# Nanobody mutations at a helical surface of a Cellvibrionaceae histidine kinase

An asparagine stands out among the leucines, methionines and valine of this helical site, a polar amide on largely greasy ground bordered by acidic residues. The site belongs to a histidine kinase from Cellvibrionaceae, and the sequence used may represent just one domain of it. The binder is a 113-residue nanobody (VHH). None of these designs has been made or assayed, so every structure and every effect on binding is a prediction.

Target sequence: MTSSVDAETLTMLKDVMEDDFDTLITTYVDDVVARIPRLKAALGSQNFEDLRHCAHSLKGSSSNLGALPLADLCMQVETLAKEMCVEGVEPLLTQIETEFHQVKAQLEAF

Starting nanobody: DVQLQASGGGSVQAGGSLRLSCVASQNRSPPVIMGWYRQVPGSQRERVALIFSFYLFYAGSVEGRFTISRDNAKNSIYLQMNNLKPEDSAVYYCRASWGRDYWGQGTQVTVSS

Structure prediction before any mutation:
Amino acid sequence: MTSSVDAETLTMLKDVMEDDFDTLITTYVDDVVARIPRLKAALGSQNFEDLRHCAHSLKGSSSNLGALPLADLCMQVETLAKEMCVEGVEPLLTQIETEFHQVKAQLEAF
Amino acid sequence: DVQLQASGGGSVQAGGSLRLSCVASQNRSPPVIMGWYRQVPGSQRERVALIFSFYLFYAGSVEGRFTISRDNAKNSIYLQMNNLKPEDSAVYYCRASWGRDYWGQGTQVTVSS
């Protein structure tokens, strides 16, 4: 079974952040919810700079949280955006949504 | 092993400003969590400000007055403290975590009324 979020990373973050851990999780989840529509809009208008920036930011925060499959999907979007390539981006955004649902569920159950 | 050196403390009148700096002894990847804590004698150390990725977290008592920032090229984090109040007087400690916690030795901030 492949985990969407690394439990060891979450344990460390909870220990270090104490009372702020729940706020970190809420902040991250709200951030991803806001960024998915931005990624879709950037693709639709072929705004590759915004697509790249948004994907890069989401990759970084997901990686630090331990959501490594989601971070990898964001990296793939970032790479295509750097190349100004639209082909393959829409399926990746769908995969990001699906993976985020798994990430959110695992964060809430933690 | 990483050592953190905090500096920038001092004495200031209420309403004044100070900027704290914390320098890491080694050039590493950025820590996962970094921040500032403070402690007055006889009390527990309290969190003042934290950075996680792009997310900034502040204690309610300092929000709007203090700003945490980082400069990865200089292996440094900063705390800009504006509109200081006597209750901000404490020893301020920096913290950085790469899975293991590291603490600076602290720098004294004294705010007189």

Numbering runs sequentially along each chain and follows no antibody scheme. The asparagine is target N64. In the starting model, the nanobody's CDR2 loop meets it through F52, while neighbouring F54, Y55 and F57 spread across the helices. I33 in CDR1 rests on target L13 and V16, and framework R47 forms salt bridges with target E18 and D20. Each variant is built on, and compared with, the best design so far, called the incumbent.

## Y55→M

Y55→M, in CDR2, is predicted to diminish binding. The tyrosine lies against target L24, T27, Y28, D31 and S61 and hydrogen-bonds to D31, whereas methionine reaches only T27 and Y28. A thin, flexible chain probably covers this surface less well than a flat ring. The starting design remains the incumbent.

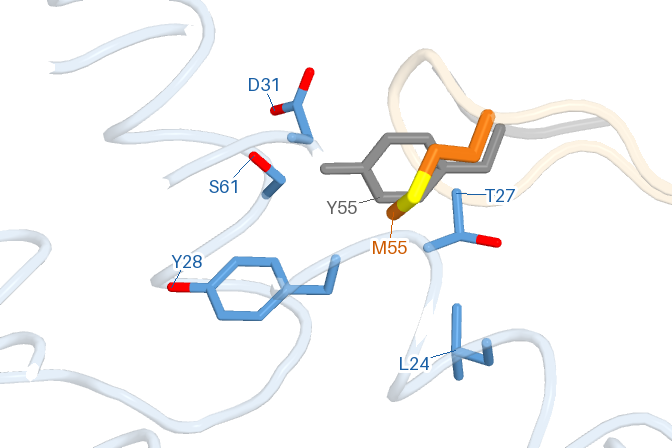
Y55→M beside target L24, T27, Y28, D31 and S61, with the old side chain gray, the new one orange and target residues blue. Each close-up shows one of several predicted models, with close polar atoms joined by dashes; the text counts only contacts that most of the models share.

## F52→L and D101→Y

Pairing F52→L in CDR2 with D101→Y in CDR3 brings a large predicted loss, and both are discarded. F52 normally nestles against target L13, L24, N64 and L65, while D101 has no lasting contact. The variant cannot be placed on the target with confidence. Leucine may underfill the phenylalanine's space, but either mutation could be responsible.

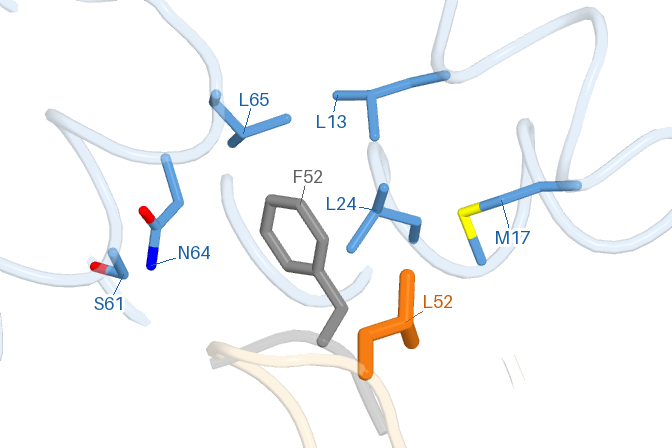
F52→L with target L13, M17, L24, S61, N64 and L65.

## F52→Y and D101→N

F52→Y with D101→N is predicted to diminish binding sharply. Again no reliable binding orientation emerges, so there are no new contacts to read. A hydroxyl may be unwelcome among the target leucines around binder position 52, although removing the charge at 101 could also matter. The incumbent stands.

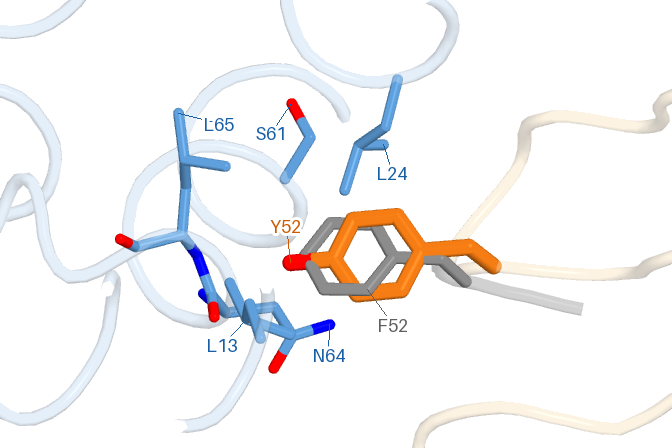
F52→Y with target L13, L24, S61, N64 and L65.

## V32→I and G99→S

Together, V32→I in CDR1 and G99→S in CDR3 yield a predicted gain. Valine only grazes target M12, L13 and N64. The longer isoleucine settles against M12, and its backbone hydrogen-bonds to N64. Position 99 stays clear of the target, which makes isoleucine the likelier contributor, though it is not tested alone. Both mutations enter the incumbent.

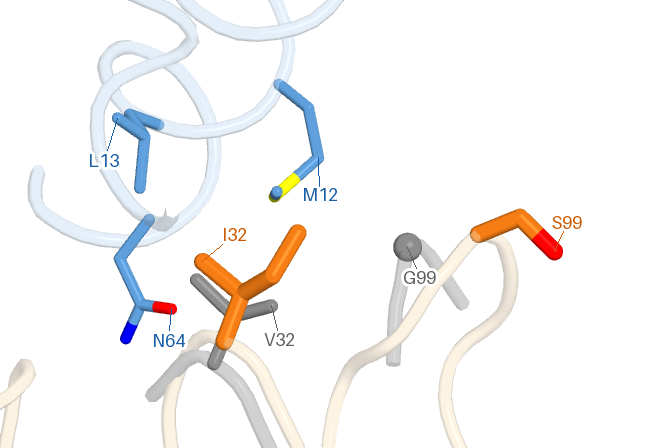
V32→I and G99→S, with target M12, L13 and N64.

## P31→I and S53→H

A predicted loss follows from P31→I in CDR1 and S53→H in CDR2. Binder position 31 gives up a glancing contact with target N64. Where serine touches target S61, histidine adds G60 and hydrogen-bonds to the backbone of S57 and S61. These extra contacts do not explain the decline, which might reflect histidine's bulk or the missing rigidity of proline. Neither mutation is kept.

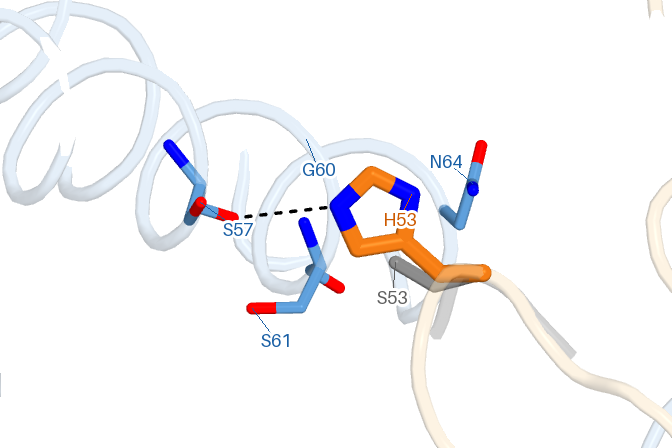
S53→H with target S57, G60, S61 and N64.

## Y55→F

Y55→F is predicted to boost binding and is carried forward. Without the hydroxyl, the hydrogen bond to target D31 disappears, as does the contact with L24. The ring still covers target T27, Y28, D31 and S61, and binder F54 now reaches D31. Set beside the methionine result, this suggests that the ring is what counts. The hydrogen bond may not repay the cost of stripping water from its partners.

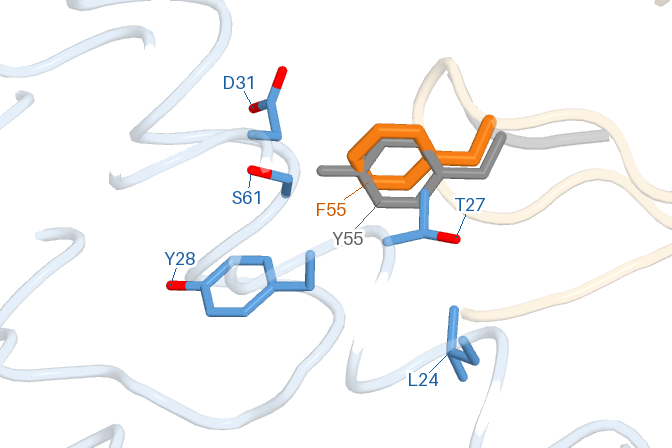
Y55→F with target L24, T27, Y28, D31 and S61.

## M34→S and S97→I

The combination of M34→S in CDR1 and S97→I in CDR3 gives a predicted gain and becomes the incumbent. Serine at 97 merely brushes target M12 and V16, while isoleucine packs against both, a natural match for their nonpolar side chains. Position 34 has no persistent target contact in either form, so any contribution it makes is presumably indirect.

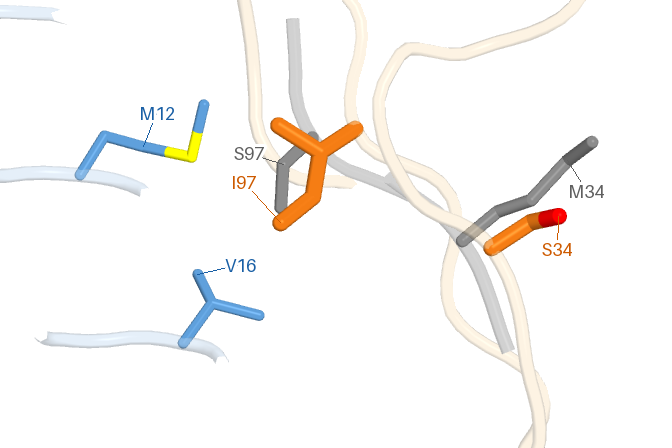
S97→I and M34→S, with target M12 and V16.

## I32→V and F55→L

For I32→V with F55→L, the predicted loss is large. Valine still touches target N64 but loses M12 and the backbone hydrogen bond. Leucine retains only target T27, letting go of Y28 and D31, and binder R47 loses its salt bridge to target E18. Both smaller side chains cover less surface, so the cost cannot be divided between them. Both are rejected.

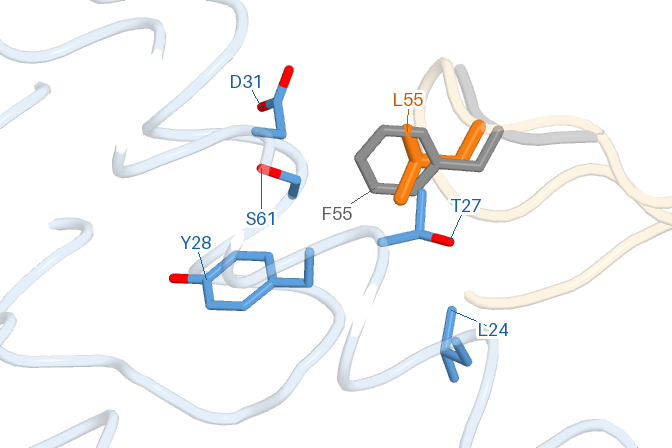
F55→L with target L24, T27, Y28, D31 and S61.

## S29→Y

S29→Y, in CDR1, leaves predicted binding essentially unchanged. Neither side chain holds a contact with the target, although binder F55 picks up target S61. An aromatic ring seems to offer little without a surface to lie on, and the incumbent keeps its serine.

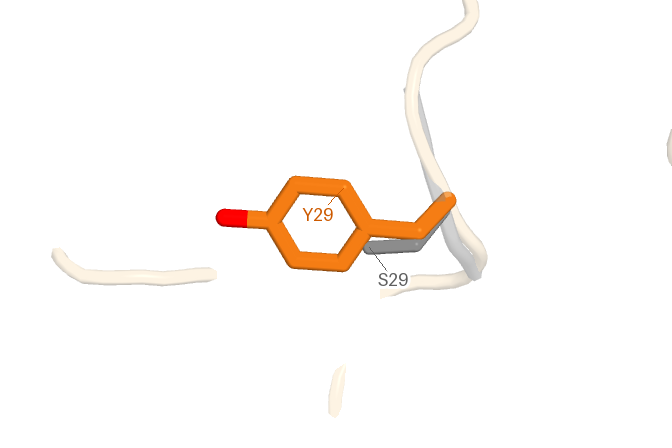
S29→Y, with no target residue near enough to be drawn.

## F57→W and I97→V

F57→W in CDR2, combined with I97→V, is predicted to diminish binding greatly. Binder F57 rests on target M17, T23 and L24, but tryptophan leaves them to touch and hydrogen-bond with D20. Valine keeps target M12 and loses V16. Contacts also shift around binder positions 32 and 53 to 55. Trading nonpolar packing for a polar contact plausibly hurts, though neither mutation is isolated. The incumbent is unchanged.

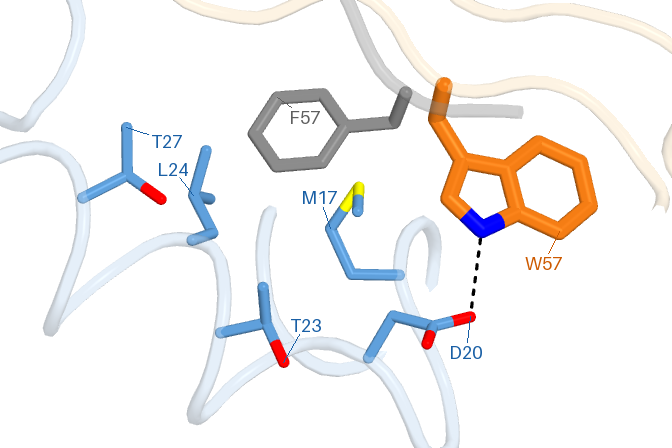
F57→W with target M17, D20, T23, L24 and T27.

## F54→E and F55→L

The adjacent CDR2 mutations F54→E and F55→L produce a large predicted loss and are dropped. In the incumbent, F54 lies against target D31, R35, S57 and S61. Glutamate instead forms a salt bridge with R35 and a hydrogen bond with S57, while leucine again holds only target T27. Target N64 exchanges its hydrogen bond to binder I32 for one to S53. The new polar contacts apparently cannot offset the missing rings.

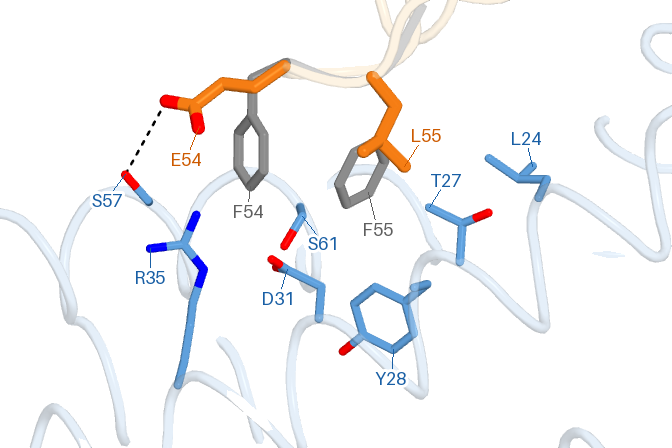
F54→E and F55→L, with target L24, T27, Y28, D31, R35, S57 and S61.

## S53→A and F54→E

With S53→A and F54→E, predicted binding holds about level, and the incumbent stays. Alanine touches target S61 as serine does, glutamate again engages target R35 and S57, and binder F55 gains S61. Position 54 can therefore do without its ring in this setting. That points to F55→L as the main cost in the preceding variant, unless alanine is compensating here.

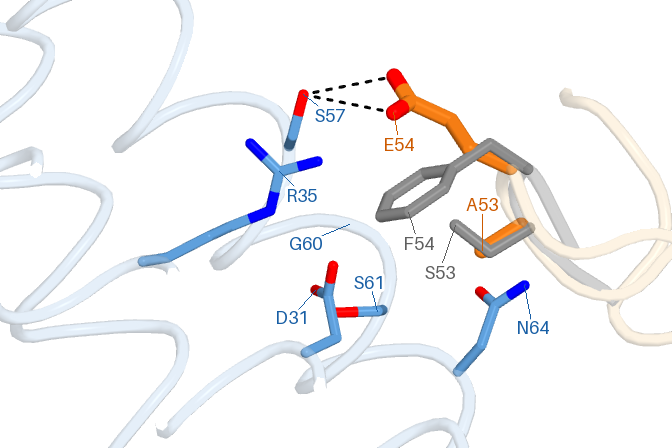
F54→E and S53→A, with target D31, R35, S57, G60, S61 and N64.

## F52→Y

On its own, F52→Y is predicted to diminish binding severely and is not adopted. Tyrosine preserves the contacts with target L13, L24, N64 and L65, adds S61, and hydrogen-bonds to the backbone of S61 and L65. Meanwhile binder I32 loses its backbone bond to N64. Because the hydroxyl is the only chemical change, a reasonable inference is that this snug, mostly nonpolar spot accommodates it poorly, even with bonding partners available.

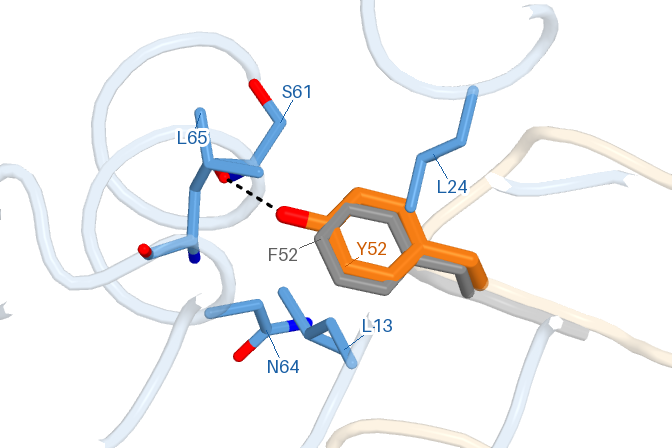
F52→Y with target L13, L24, S61, N64 and L65.

## F54→S and F55→L

Introducing F54→S alongside F55→L incurs a large predicted loss, so neither survives. Serine keeps none of F54's contacts, and leucine is once more confined to target T27. The hydrogen bond to target N64 passes from binder I32 to S53, and binder R47 parts from target E18. Every variant carrying L55 has fared badly, consistent with a need for a ring there.

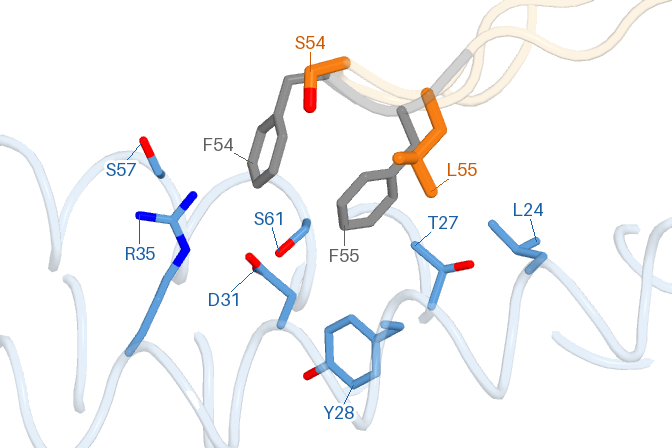
F55→L and F54→S, with target L24, T27, Y28, D31, R35, S57 and S61.

## F54→G and L56→P

F54→G and L56→P, both in CDR2, are predicted to boost binding and pass into the incumbent. Glycine surrenders the contacts with target D31, R35, S57 and S61, and position 56 has none before or after. Binder S53 replaces I32 in hydrogen-bonding to target N64, binder F55 loses target Y28, and binder R95 loses target V16. The contacts do not account for the gain. Perhaps flexible glycine and rigid proline together favor a loop shape that suits the site.

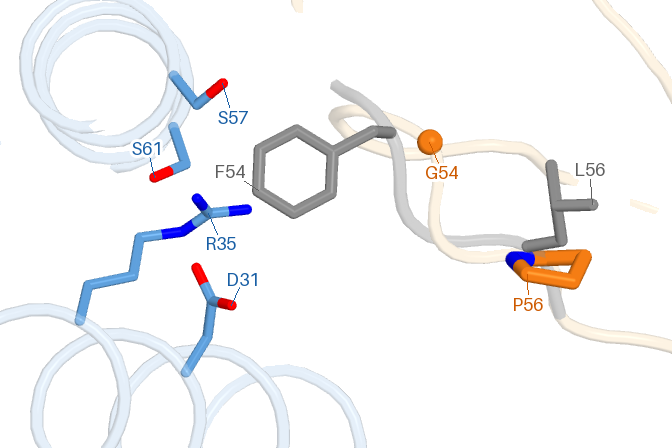
F54→G and L56→P, with target D31, R35, S57 and S61.

## F52→L and F57→Q

A large predicted loss accompanies F52→L with F57→Q, and the incumbent holds. Between them, the original rings cover target L13, M17, T23, L24, N64 and L65. With one made smaller and the other polar, the nanobody has no dependable modelled position on the target, probably because too much hydrophobic packing is removed at once.

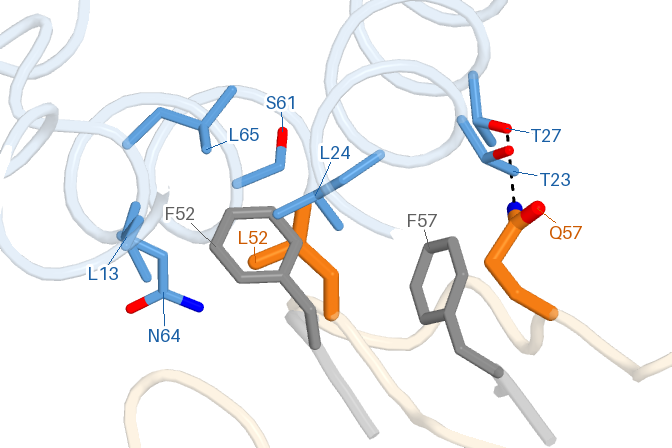
F52→L and F57→Q, with target L13, T23, L24, T27, S61, N64 and L65.

## L50→Q and F57→Y

The CDR2 pair L50→Q and F57→Y is predicted to diminish binding substantially. Leucine packs on target V16, whereas glutamine hydrogen-bonds to that residue's backbone and touches M17. Tyrosine keeps the phenylalanine's contacts and adds target D20. Binder I97 gains target V16, but binder R47 loses its hydrogen bond to the target M17 backbone. Both mutations bring polar groups to a greasy patch, so either could be costly. Neither is retained.

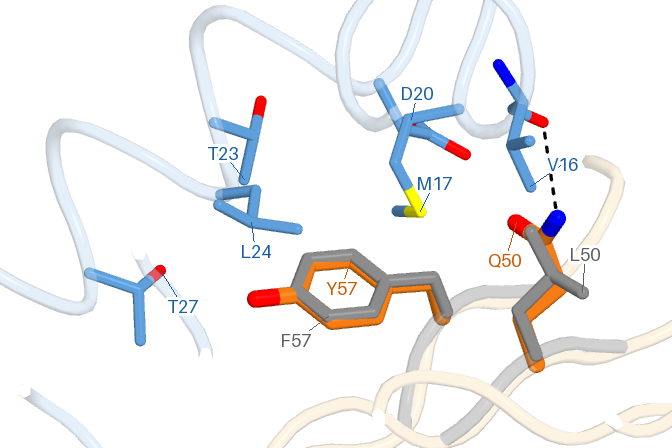
F57→Y and L50→Q, with target V16, M17, D20, T23, L24 and T27.

## F52→V and F57→Y

Combining F52→V with F57→Y results in a large predicted loss, leaving the incumbent in place. Valine touches target M17 and L24 but no longer reaches L13, N64 or L65. Tyrosine exchanges target T23 for D20, binder I33 shifts from target M17 to M12, and binder F55 loses target D31. Valine seems too short to fill the ring's place, though tyrosine may share the cost.

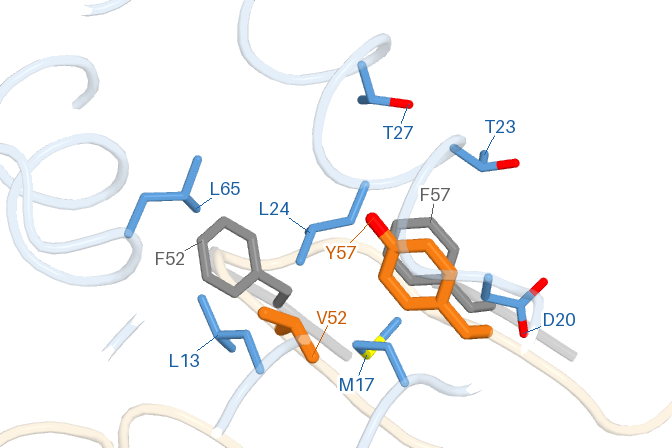
F57→Y and F52→V, with target L13, M17, D20, T23, L24, T27 and L65.

## I33→V and F52→L

I33→V with F52→L registers a predicted loss and is set aside. Isoleucine spans target L13, V16 and M17, but valine reaches only V16. Leucine holds target L13, L24 and N64 while losing L65. New contacts from binder F57 to target D20 and binder I97 to target V16 apparently fail to make up for the thinner packing.

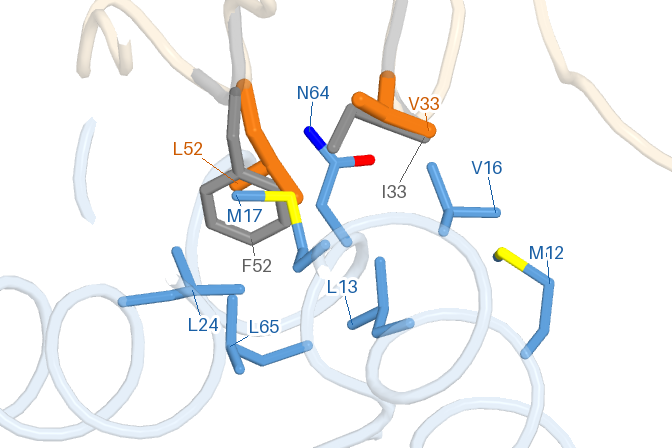
F52→L and I33→V, with target M12, L13, V16, M17, L24, N64 and L65.

## The final design

The best design overall carries V32→I, M34→S, F54→G, Y55→F, L56→P, S97→I and G99→S. It shows a large predicted gain over the start, and its interface is modelled with confidence.

Final nanobody: DVQLQASGGGSVQAGGSLRLSCVASQNRSPPIISGWYRQVPGSQRERVALIFSGFPFYAGSVEGRFTISRDNAKNSIYLQMNNLKPEDSAVYYCRAIWSRDYWGQGTQVTVSS

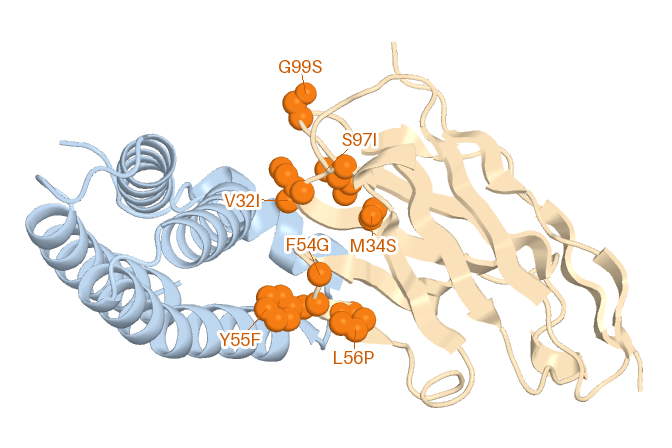
The whole final complex, with the target pale blue, the binder pale orange and the side chains that differ from the start as orange spheres.

## What the target wants from a binder

The predictions favor three phenylalanines in the binder's CDR2. F52 sits against target L13, L24, N64 and L65, F55 against T27 and D31, and F57 against M17, T23 and L24. Single mutations support the choices at 52 and 55, while the evidence at 57 comes only from paired changes.

Around these rings, the favored designs place full-sized aliphatic side chains, binder I32, I33, L50 and I97, over the target helix bearing M12, L13, V16 and M17. Polar contacts complete the modelled interface: binder S53 hydrogen-bonds to target N64, and binder R47 engages target D20 and the M17 backbone. Binder position 54 needs no ring, and does best as glycine paired with proline at 56.

The predictions argue against shrinking the main hydrophobic side chains, replacing the ring at 55 with an aliphatic chain, or adding polar groups at 50, 52 and 57. On this surface, well-fitted nonpolar packing is generally expected to serve a binder better than an extra hydrogen bond.